# Designing a nanobody against an HPF/RaiA family protein

The target was a ribosome-associated protein of the HPF/RaiA family from Cytophagales, or possibly one domain of it.

Target sequence: MKIEFHTEKDANGGKKSADSYIYKIESALEPFREVITHLDAHLSDEDPAHTGVNTKKCKLEIRLENRKPIAVTDQSDTYEKAIDNALIKLTASLNDFG

Starting nanobody: QVQLQESGGGLVQAGGSLRLSCTVSGRTSGFIILGWFRQAAGKGREFVAAMQWISGKTYHTDSVKGRFTISKDSAKNTMYLQMNSLKPEDTAVYYCAHLRYDPFSRDNFIPTNWGQGTQVTVSS

The two are predicted to dock like this:
């Protein structure tokens, strides 16, 4: 499984934060490692409702061998929570895909 | 929805072996996770083993590791639990289940649908 990070800005001070997020994603998707070929992660700070809360967005998109891609999003008060919640949605989609 | 039917339970002496079967029917894509749980009298259901169907990757609880082996026959849509070196403590109703994976819960494999169960009794 190859993971690519795409961020509008370095959320937590650079390469160390990205490596930590990559480790989290790899660990959370361990049962599906052999069936996922590629994962794109997009982190952004968005506030379309102008609330000032829950502005950290994570989008995860996976490519599966010989299957349609799956994409999920979540928005929370931290990137860690947005990533965690997106991973929960992604694993649920993988379980329901079968 | 996935339907599950267990078979192969029975009475066996300590140190013996038994193979359980779980026939799977209904809609499957092959990305599903299937597993075995067991429930001893007066206790809750506990995780025994799981398998990601396509990859064949397996997971076992520590107390059965090295003694129990989960496997499949894809042509027959059947999952197996081979139980060796059985102990009286393994006495329980064994269930196969369709599992949801939650990477952040205390129990990563969360059952969503169950079979009827098959009794395994290990005498001393």
């Amino acid at each position: 499984m190859k993971i690519e990070f795409h961020t509008e800005k370095d959320a937590n001070g650079g390469k160390k934060s990205a490596d930590s997020y990559i480790y989290k994603i790899e660990s959370a998707l361990e049962p599906f490692r052999e069936v996922i070929t590629h994962l794109d992660a997009h982190l952004s700070d968005e506030d379309p409702a102008h609330t000032g809360v829950n502005t950290k967005k994570c989008k995860l998109e996976i490519r599966l061998e010989n299957r349609k891609p799956i994409a999920v999003t979540d928005q929370s008060d931290t990137y860690e929570k947005a990533i965690d919640n997106a991973l929960i949605k992604l694993t649920a989609s993988l379980n329901d895909f079968g | 929805q996935v339907q599950l039917q267990e078979s192969g339970g029975g009475l066996v002496q300590a140190g013996g072996s038994l193979r359980l079967s779980c026939t799977v029917s209904g809609r499957t894509s092959g990305f599903i996770i299937l597993g075995w749980f067991r429930q001893a009298a007066g206790k809750g259901r506990e995780f025994v083993a799981a398998m990601q169907w396509i990859s064949g990757k397996t997971y076992h609880t520590d107390s059965v590791k090295g003694r129990f082996t989960i496997s499949k026959d894809s042509a027959k849509n059947t999952m197996y639990l081979q139980m060796n070196s059985l102990k009286p403590e393994d006495t329980a109703v064994y269930y196969c289940a369709h599992l949801r994976y939650d990477p952040f819960s205390r129990d990563n494999f969360i059952p969503t649908n169950w079979g009827q169960g098959t009794q395994v009794t290990v005498s001393s």

Both chains are numbered sequentially, without an antibody numbering scheme. The site lay across two parts of the target. One ran from helical A28 through a loop (E30, P31, F32) to a short helical stretch ending at V35, with L64 nearby. The other was the helix bearing D84, L87, I88, T91 and N95, followed by the terminal F97 and G98.

All structures and changes in binding described here were computed, and none was measured experimentally. Each round edited the best design so far and was compared with it.

## Round 1: positions 29 and 101

The binder changed from S to A at position 29 in CDR1 and from Y to R at position 101 in CDR3. S29 had hydrogen-bonded to the target's F97 backbone and touched F97 and G98. Y101 had rested against target P31, F32 and T91, with a backbone hydrogen bond to T91.

The variant was less likely to bind, by the model, and was discarded. It could not be placed reliably on the target. Losing the serine hydroxyl or putting a charge on a largely nonpolar patch could each have been responsible.

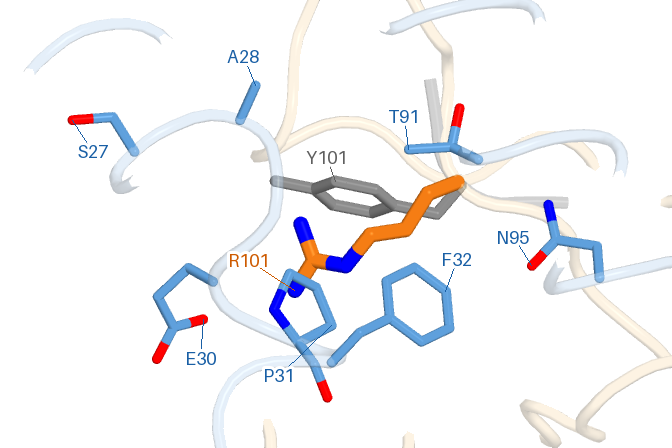
Y to R at position 101, laid onto the earlier pose near target P31, F32 and T91, with the old side chain gray, the new one orange and target residues blue. Each close-up shows one of several predicted models, with close polar atoms joined by dashes; only those that persist from model to model count as bonds in the text.

## Round 2: position 101

A single edit, Y to L at position 101, replaced the ring lying against target P31, F32 and T91. It was predicted to impair binding and was dropped. No dependable pose emerged, but the result suggested that hydrophobicity alone could not substitute for tyrosine.

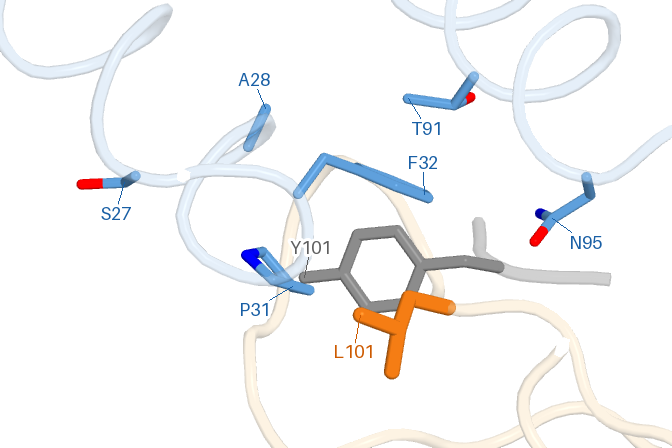
Y to L at position 101, with target P31, F32 and T91.

## Round 3: positions 57 and 59

CDR2 received two edits, K to R at position 57 and Y to F at position 59. Both old residues had engaged target E30, K57 through a salt bridge and Y59 through a hydrogen bond.

The pair was predicted to stabilize the complex, and both edits were carried forward. R57 formed salt bridges with E30 and E34, hydrogen-bonded to the E30 backbone and touched P31 and R33, despite sharing the latter's charge. F59 lay against E30 and P31. Elsewhere, binder Y101 gained a hydrogen bond to the target's A28 backbone, and binder F109 reached P31. Arginine's broad charged group plausibly suited the two glutamates, although this round could not separate the edits.

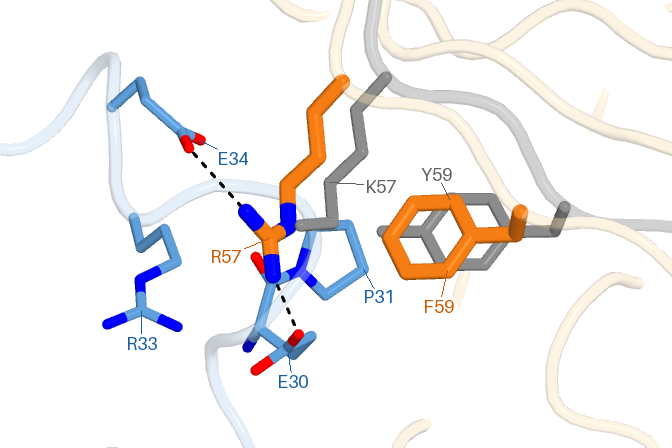
K to R at position 57 and Y to F at position 59, with target E30, P31, R33 and E34.

## Round 4: position 31

The edit was F to D at position 31 in CDR1, where the ring had sat among target V35, L64, R67, L94 and F97. The result was a poorer predicted binder and was not kept.

D31 touched F32 and V35 and made a backbone hydrogen bond with L94, but no longer met L64, R67 or F97. Other contacts rearranged, and binder R57 lost its salt bridge to E34. A short, charged side chain probably fitted this mostly hydrophobic pocket badly.

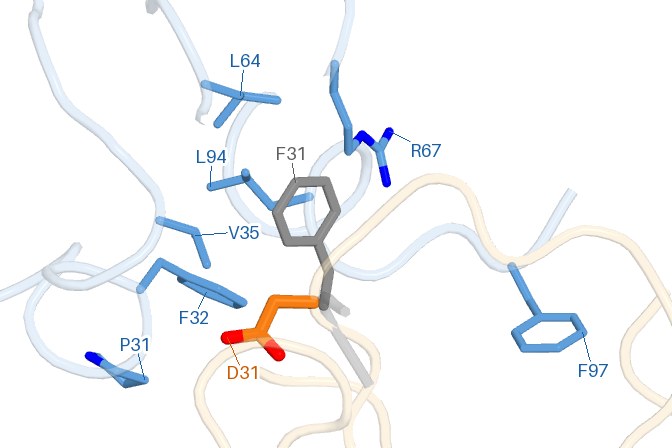
F to D at position 31, with target V35, L64, L94 and F97.

## Round 5: position 101

The binder changed from Y to N at position 101. The tyrosine now hydrogen-bonded to the target's A28 backbone, covered P31, F32 and T91, and used its own backbone to bond with N95.

This variant was far less likely to bind, by the model, and was set aside. Its position on the target was uncertain. Asparagine can form hydrogen bonds but presumably lacked the ring's reach and surface.

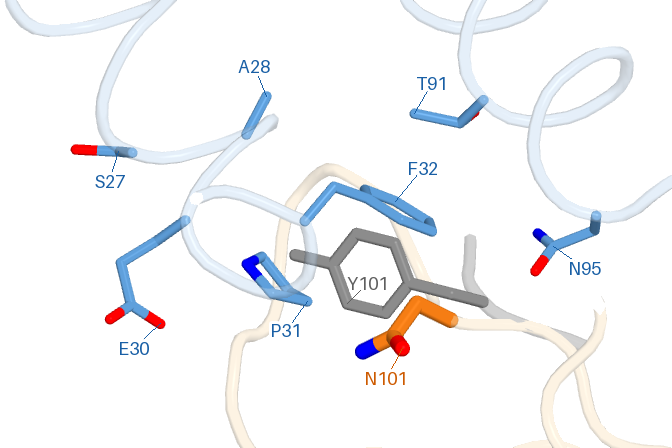
Y to N at position 101, with target A28, P31, F32 and T91.

## Round 6: position 101

The same tyrosine, spanning target A28, P31, F32 and T91, was edited from Y to D at position 101. The change was predicted to be severely damaging and was rejected. The model settled on no convincing arrangement. Besides removing the ring, aspartate would probably have brought an unpaired charge to a nonpolar surface.

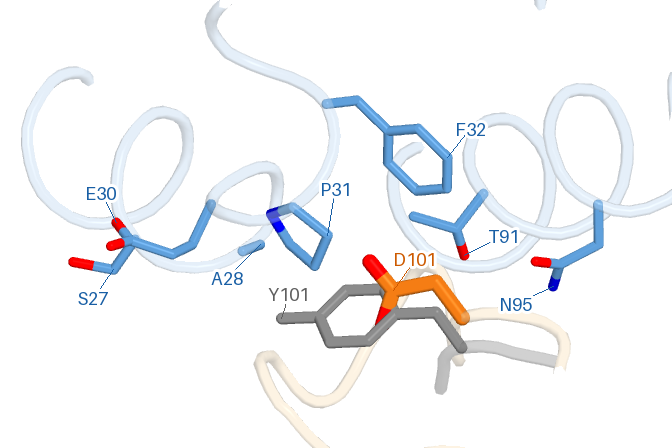
Y to D at position 101, laid onto the earlier pose near target A28, P31, F32 and T91.

## Round 7: positions 57 and 103

This round combined R to N at position 57 with P to A at position 103. R57 had bridged target E30 and E34, while P103 in CDR3 had touched A28 and T91.

Together they were predicted to destabilize the complex greatly, and neither was retained. No trustworthy pose was available. The loss of the positive charge, of proline's rigidity, or of both may have mattered.

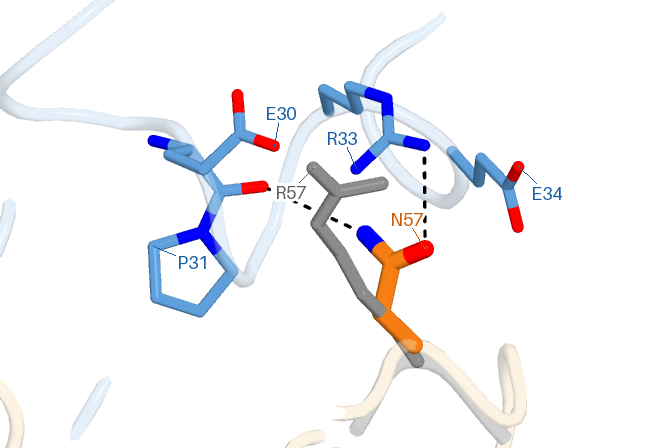
R to N at position 57, with target E30, P31, R33 and E34.

## Round 8: position 103

The edit P to T at position 103 replaced the proline resting on target A28 and T91. Predicted binding was impaired, so the proline stayed.

T103 touched S27 and A28 but not T91. Although binder I33 and H98 gained contacts, R100 lost target N95, and Y101 lost F32 and its hydrogen bond to A28. Proline may have held CDR3 in a shape that positioned these neighbours.

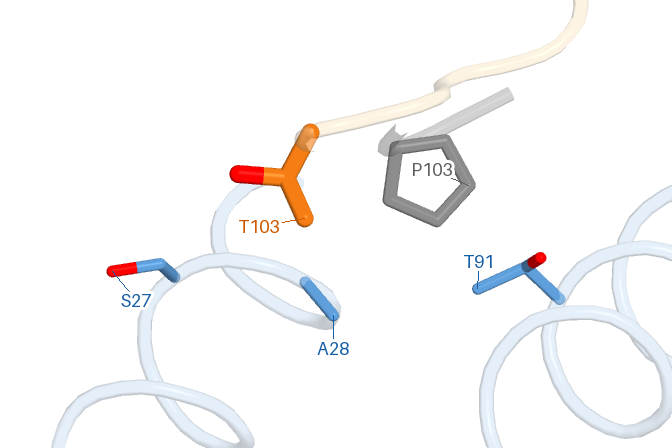
P to T at position 103, with target S27, A28 and T91.

## Round 9: position 100

CDR3 changed from R to Y at position 100. In the best design so far, the arginine touched target N95 and formed a salt bridge with D96.

The variant was a better predicted binder, and Y100 was carried forward. Tyrosine kept the N95 contact and gave up the salt bridge, so the contacts did not explain the gain. A flat ring may simply have suited this helix surface better than a flexible, charged chain.

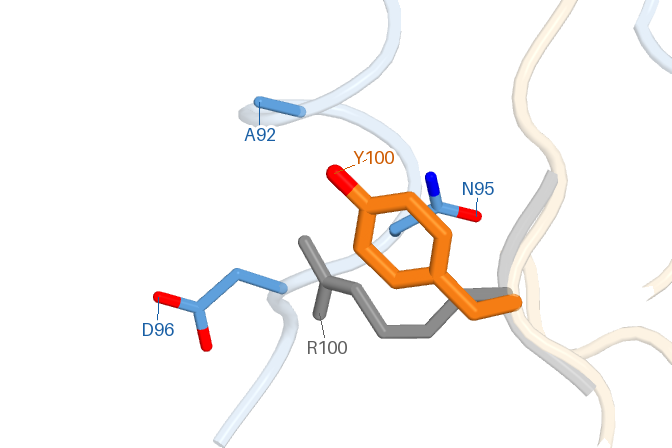
R to Y at position 100, with target A92, N95 and D96.

## Round 10: positions 59 and 100

The edits were F to H at position 59 and Y to H at position 100. F59 had lain against target E30 and P31, and Y100 against N95.

The combination was predicted to impair binding severely and was abandoned. H100 still touched N95, but H59 had no consistent partner. Binder Q52 gained a contact with P31, while I33 and R57 lost some of theirs. The smaller, more polar rings may have covered the target less well, though their separate effects were unknown.

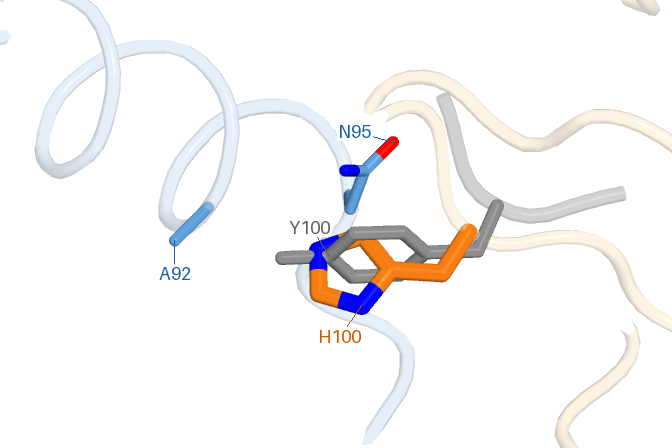
Y to H at position 100, with target A92 and N95.

## Round 11: positions 52 and 54

CDR2 changed from Q to D at position 52 and from I to L at position 54. Q52 had only grazed target P31, F32 and V35, while I54 had leaned on V35.

By the model, the variant was much less likely to bind, and it was discarded. It could not be docked with confidence. A charge beside nonpolar residues was one possible cause, and leucine's different branching another.

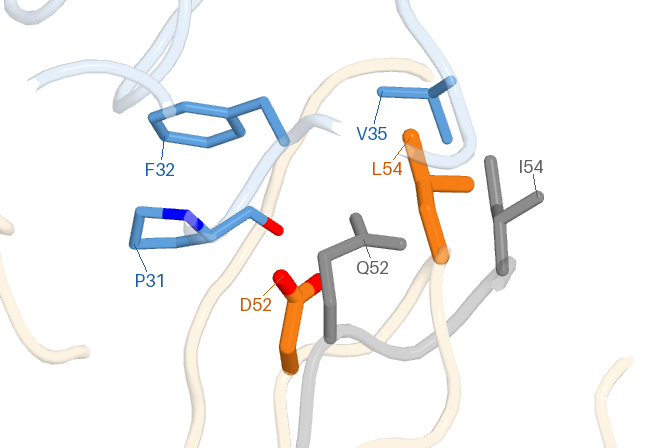
Q to D at position 52 and I to L at position 54, with target P31, F32 and V35.

## Round 12: position 59

The edit F to Y at position 59 restored the original hydroxyl to the ring beside target E30 and P31. It was predicted to be tolerated, with no clear gain, so F59 remained.

Y59 hydrogen-bonded to E30 and still touched P31. Either ring evidently served, which suggested that the gain in round 3 owed more to R57.

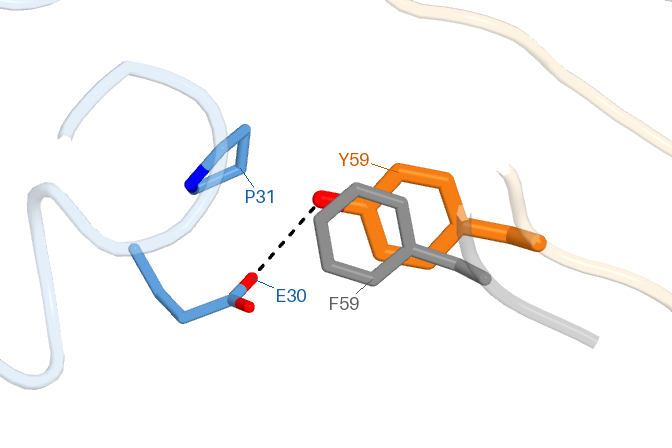
F to Y at position 59, with target E30 and P31.

## Round 13: position 54

The side chain touching target V35 was shortened, from I to V at position 54. Predicted binding was essentially unchanged, and I54 was retained. Valine made no persistent contact with the target, so the isoleucine's contact probably contributed little.

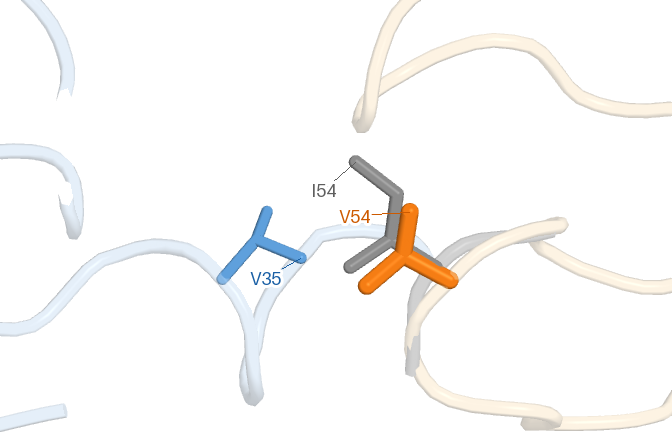
I to V at position 54, with target V35.

## Round 14: position 101

The edit Y to F at position 101 removed only the hydroxyl from a residue that hydrogen-bonded to the target's A28 backbone and touched A28, P31, F32 and T91. It was predicted to destabilize the complex markedly and was rejected.

F101 kept P31, F32 and the backbone bond to N95 but lost A28 and T91, while binder Y100 picked up A92. Alongside the leucine, asparagine and aspartate results, this suggested that the position needed both a ring and a hydroxyl to anchor it.

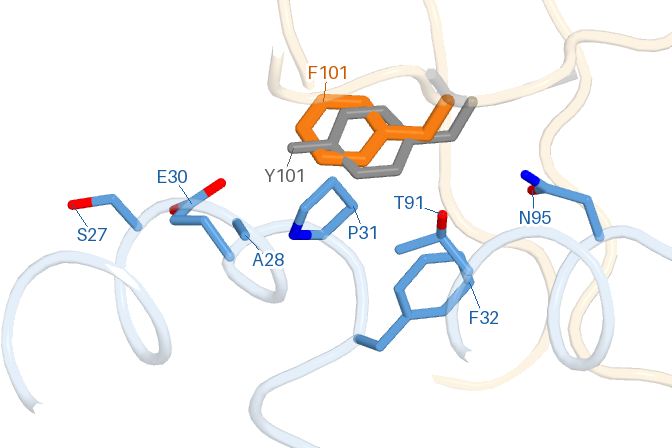
Y to F at position 101, with target A28, P31, F32 and T91.

## Round 15: positions 57 and 100

This round paired R to K at position 57 with Y to I at position 100. R57 had engaged target E30, P31 and E34, and Y100 had touched N95.

The variant was a far poorer predicted binder and was dropped. K57 kept both salt bridges but lacked the hydrogen bond to the E30 backbone, and I100 still met N95. Binder Y101 lost its hold on A28 and T91. That disturbance may have explained the decline, but it could not be assigned to either edit.

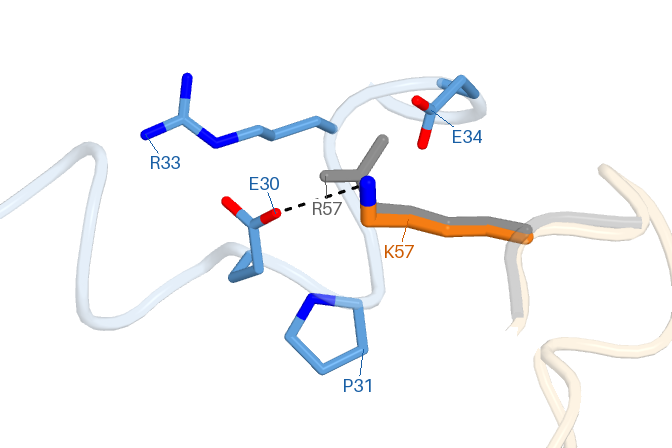
R to K at position 57, with target E30, P31, R33 and E34.

## Round 16: position 100

The ring against target N95 was replaced, from Y to D at position 100. The edit was predicted to be highly damaging, and Y100 stayed.

D100 hydrogen-bonded to N95, and new backbone bonds formed with N95 and T91. However, binder Y101 lost A28 and its own bond to N95. The added bonds apparently could not offset the shifted tyrosine, and the nearby target D96 may also have disfavored a negative charge.

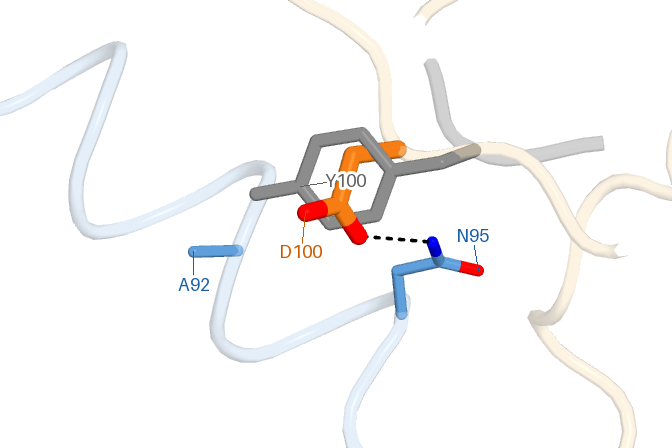
Y to D at position 100, with target A92 and N95.

## Round 17: positions 55 and 104

The edits were S to Y at position 55 in CDR2 and F to H at position 104 in CDR3. S55 had brushed target E34 and V35, while F104 had rested on D84, L87 and I88.

The pair was predicted to impair binding and was not adopted. Y55 lay against E34 and V35 and hydrogen-bonded to E65. H104 hydrogen-bonded to D84 and kept I88 but lost L87. Reduced hydrophobic cover on the helix may have outweighed the new bonds, although neither edit was tested alone.

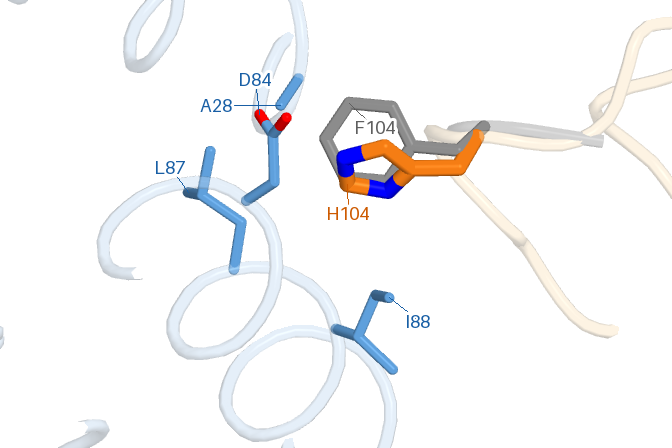
F to H at position 104, with target D84, L87 and I88.

## Round 18: position 31

The binder changed from F to M at position 31, where the ring now touched target F32, V35, L64, R67 and L94. The edit was predicted to be neutral, so F31 was kept.

M31 preserved those contacts and also reached F97, with which it formed a backbone hydrogen bond. Given the aspartate result, the pocket seemed to need nonpolar bulk rather than aromaticity.

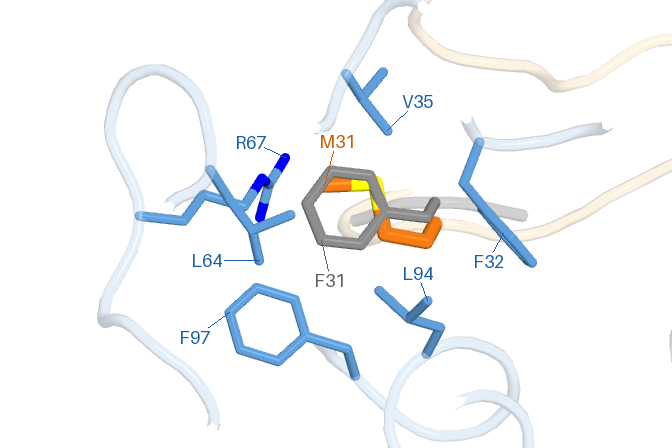
F to M at position 31, with target F32, V35, L64, L94 and F97.

## Round 19: position 30

The edit was G to R at position 30 in CDR1, where glycine had made no lasting contact with the target. It was predicted to improve binding greatly and was kept.

R30 lay against target V35 and hydrogen-bonded to its backbone. Binder S29 gained contact with F97 and Q52 with V35, while F31 lost R67. The long side chain probably supplied a new anchor at the pocket's edge, and replacing glycine may also have steadied the loop.

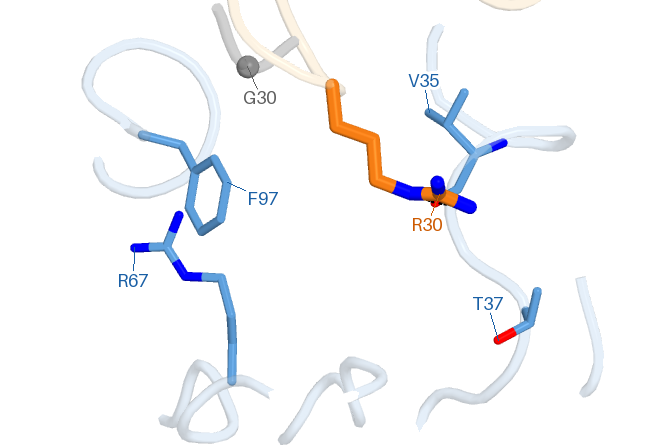
G to R at position 30, with target V35, T37, R67 and F97.

## What the target wants from a binder

The best design overall came from round 19 and carried R30, R57, F59 and Y100. It was far more likely to bind than the starting nanobody, by the model, and its interface was predicted with confidence.

Final sequence: QVQLQESGGGLVQAGGSLRLSCTVSGRTSRFIILGWFRQAAGKGREFVAAMQWISGRTFHTDSVKGRFTISKDSAKNTMYLQMNSLKPEDTAVYYCAHLYYDPFSRDNFIPTNWGQGTQVTVSS

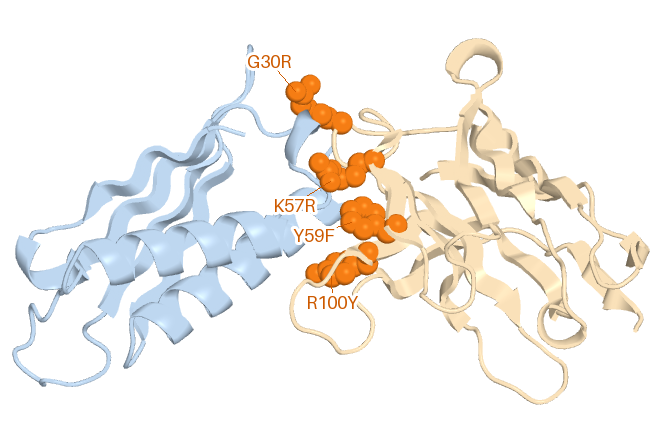
The whole final complex, with the target pale blue, the binder pale orange and side chains that differ from the start as orange spheres.

In CDR3, the predictions favored tyrosine at binder position 101, with its ring over target P31, F32 and T91 and its hydroxyl at the A28 backbone. No tested replacement matched it. They also favored tyrosine at 100 against target N95 and proline at 103. F104 covered target L87 and I88, although its importance was not isolated.

In CDR1, the model preferred arginine at 30, reaching the target's V35 backbone, and a large nonpolar residue, F or M, at 31. In CDR2, it favored arginine at 57 between target E30 and E34, on less direct evidence, and accepted F or Y at 59 and I or V at 54.

The predictions argued against aspartate at 31, 100 or 101, and against edits that pulled Y101 away from target A28. Extra hydrogen bonds did not compensate in variants that also lost nonpolar contacts or disturbed that tyrosine.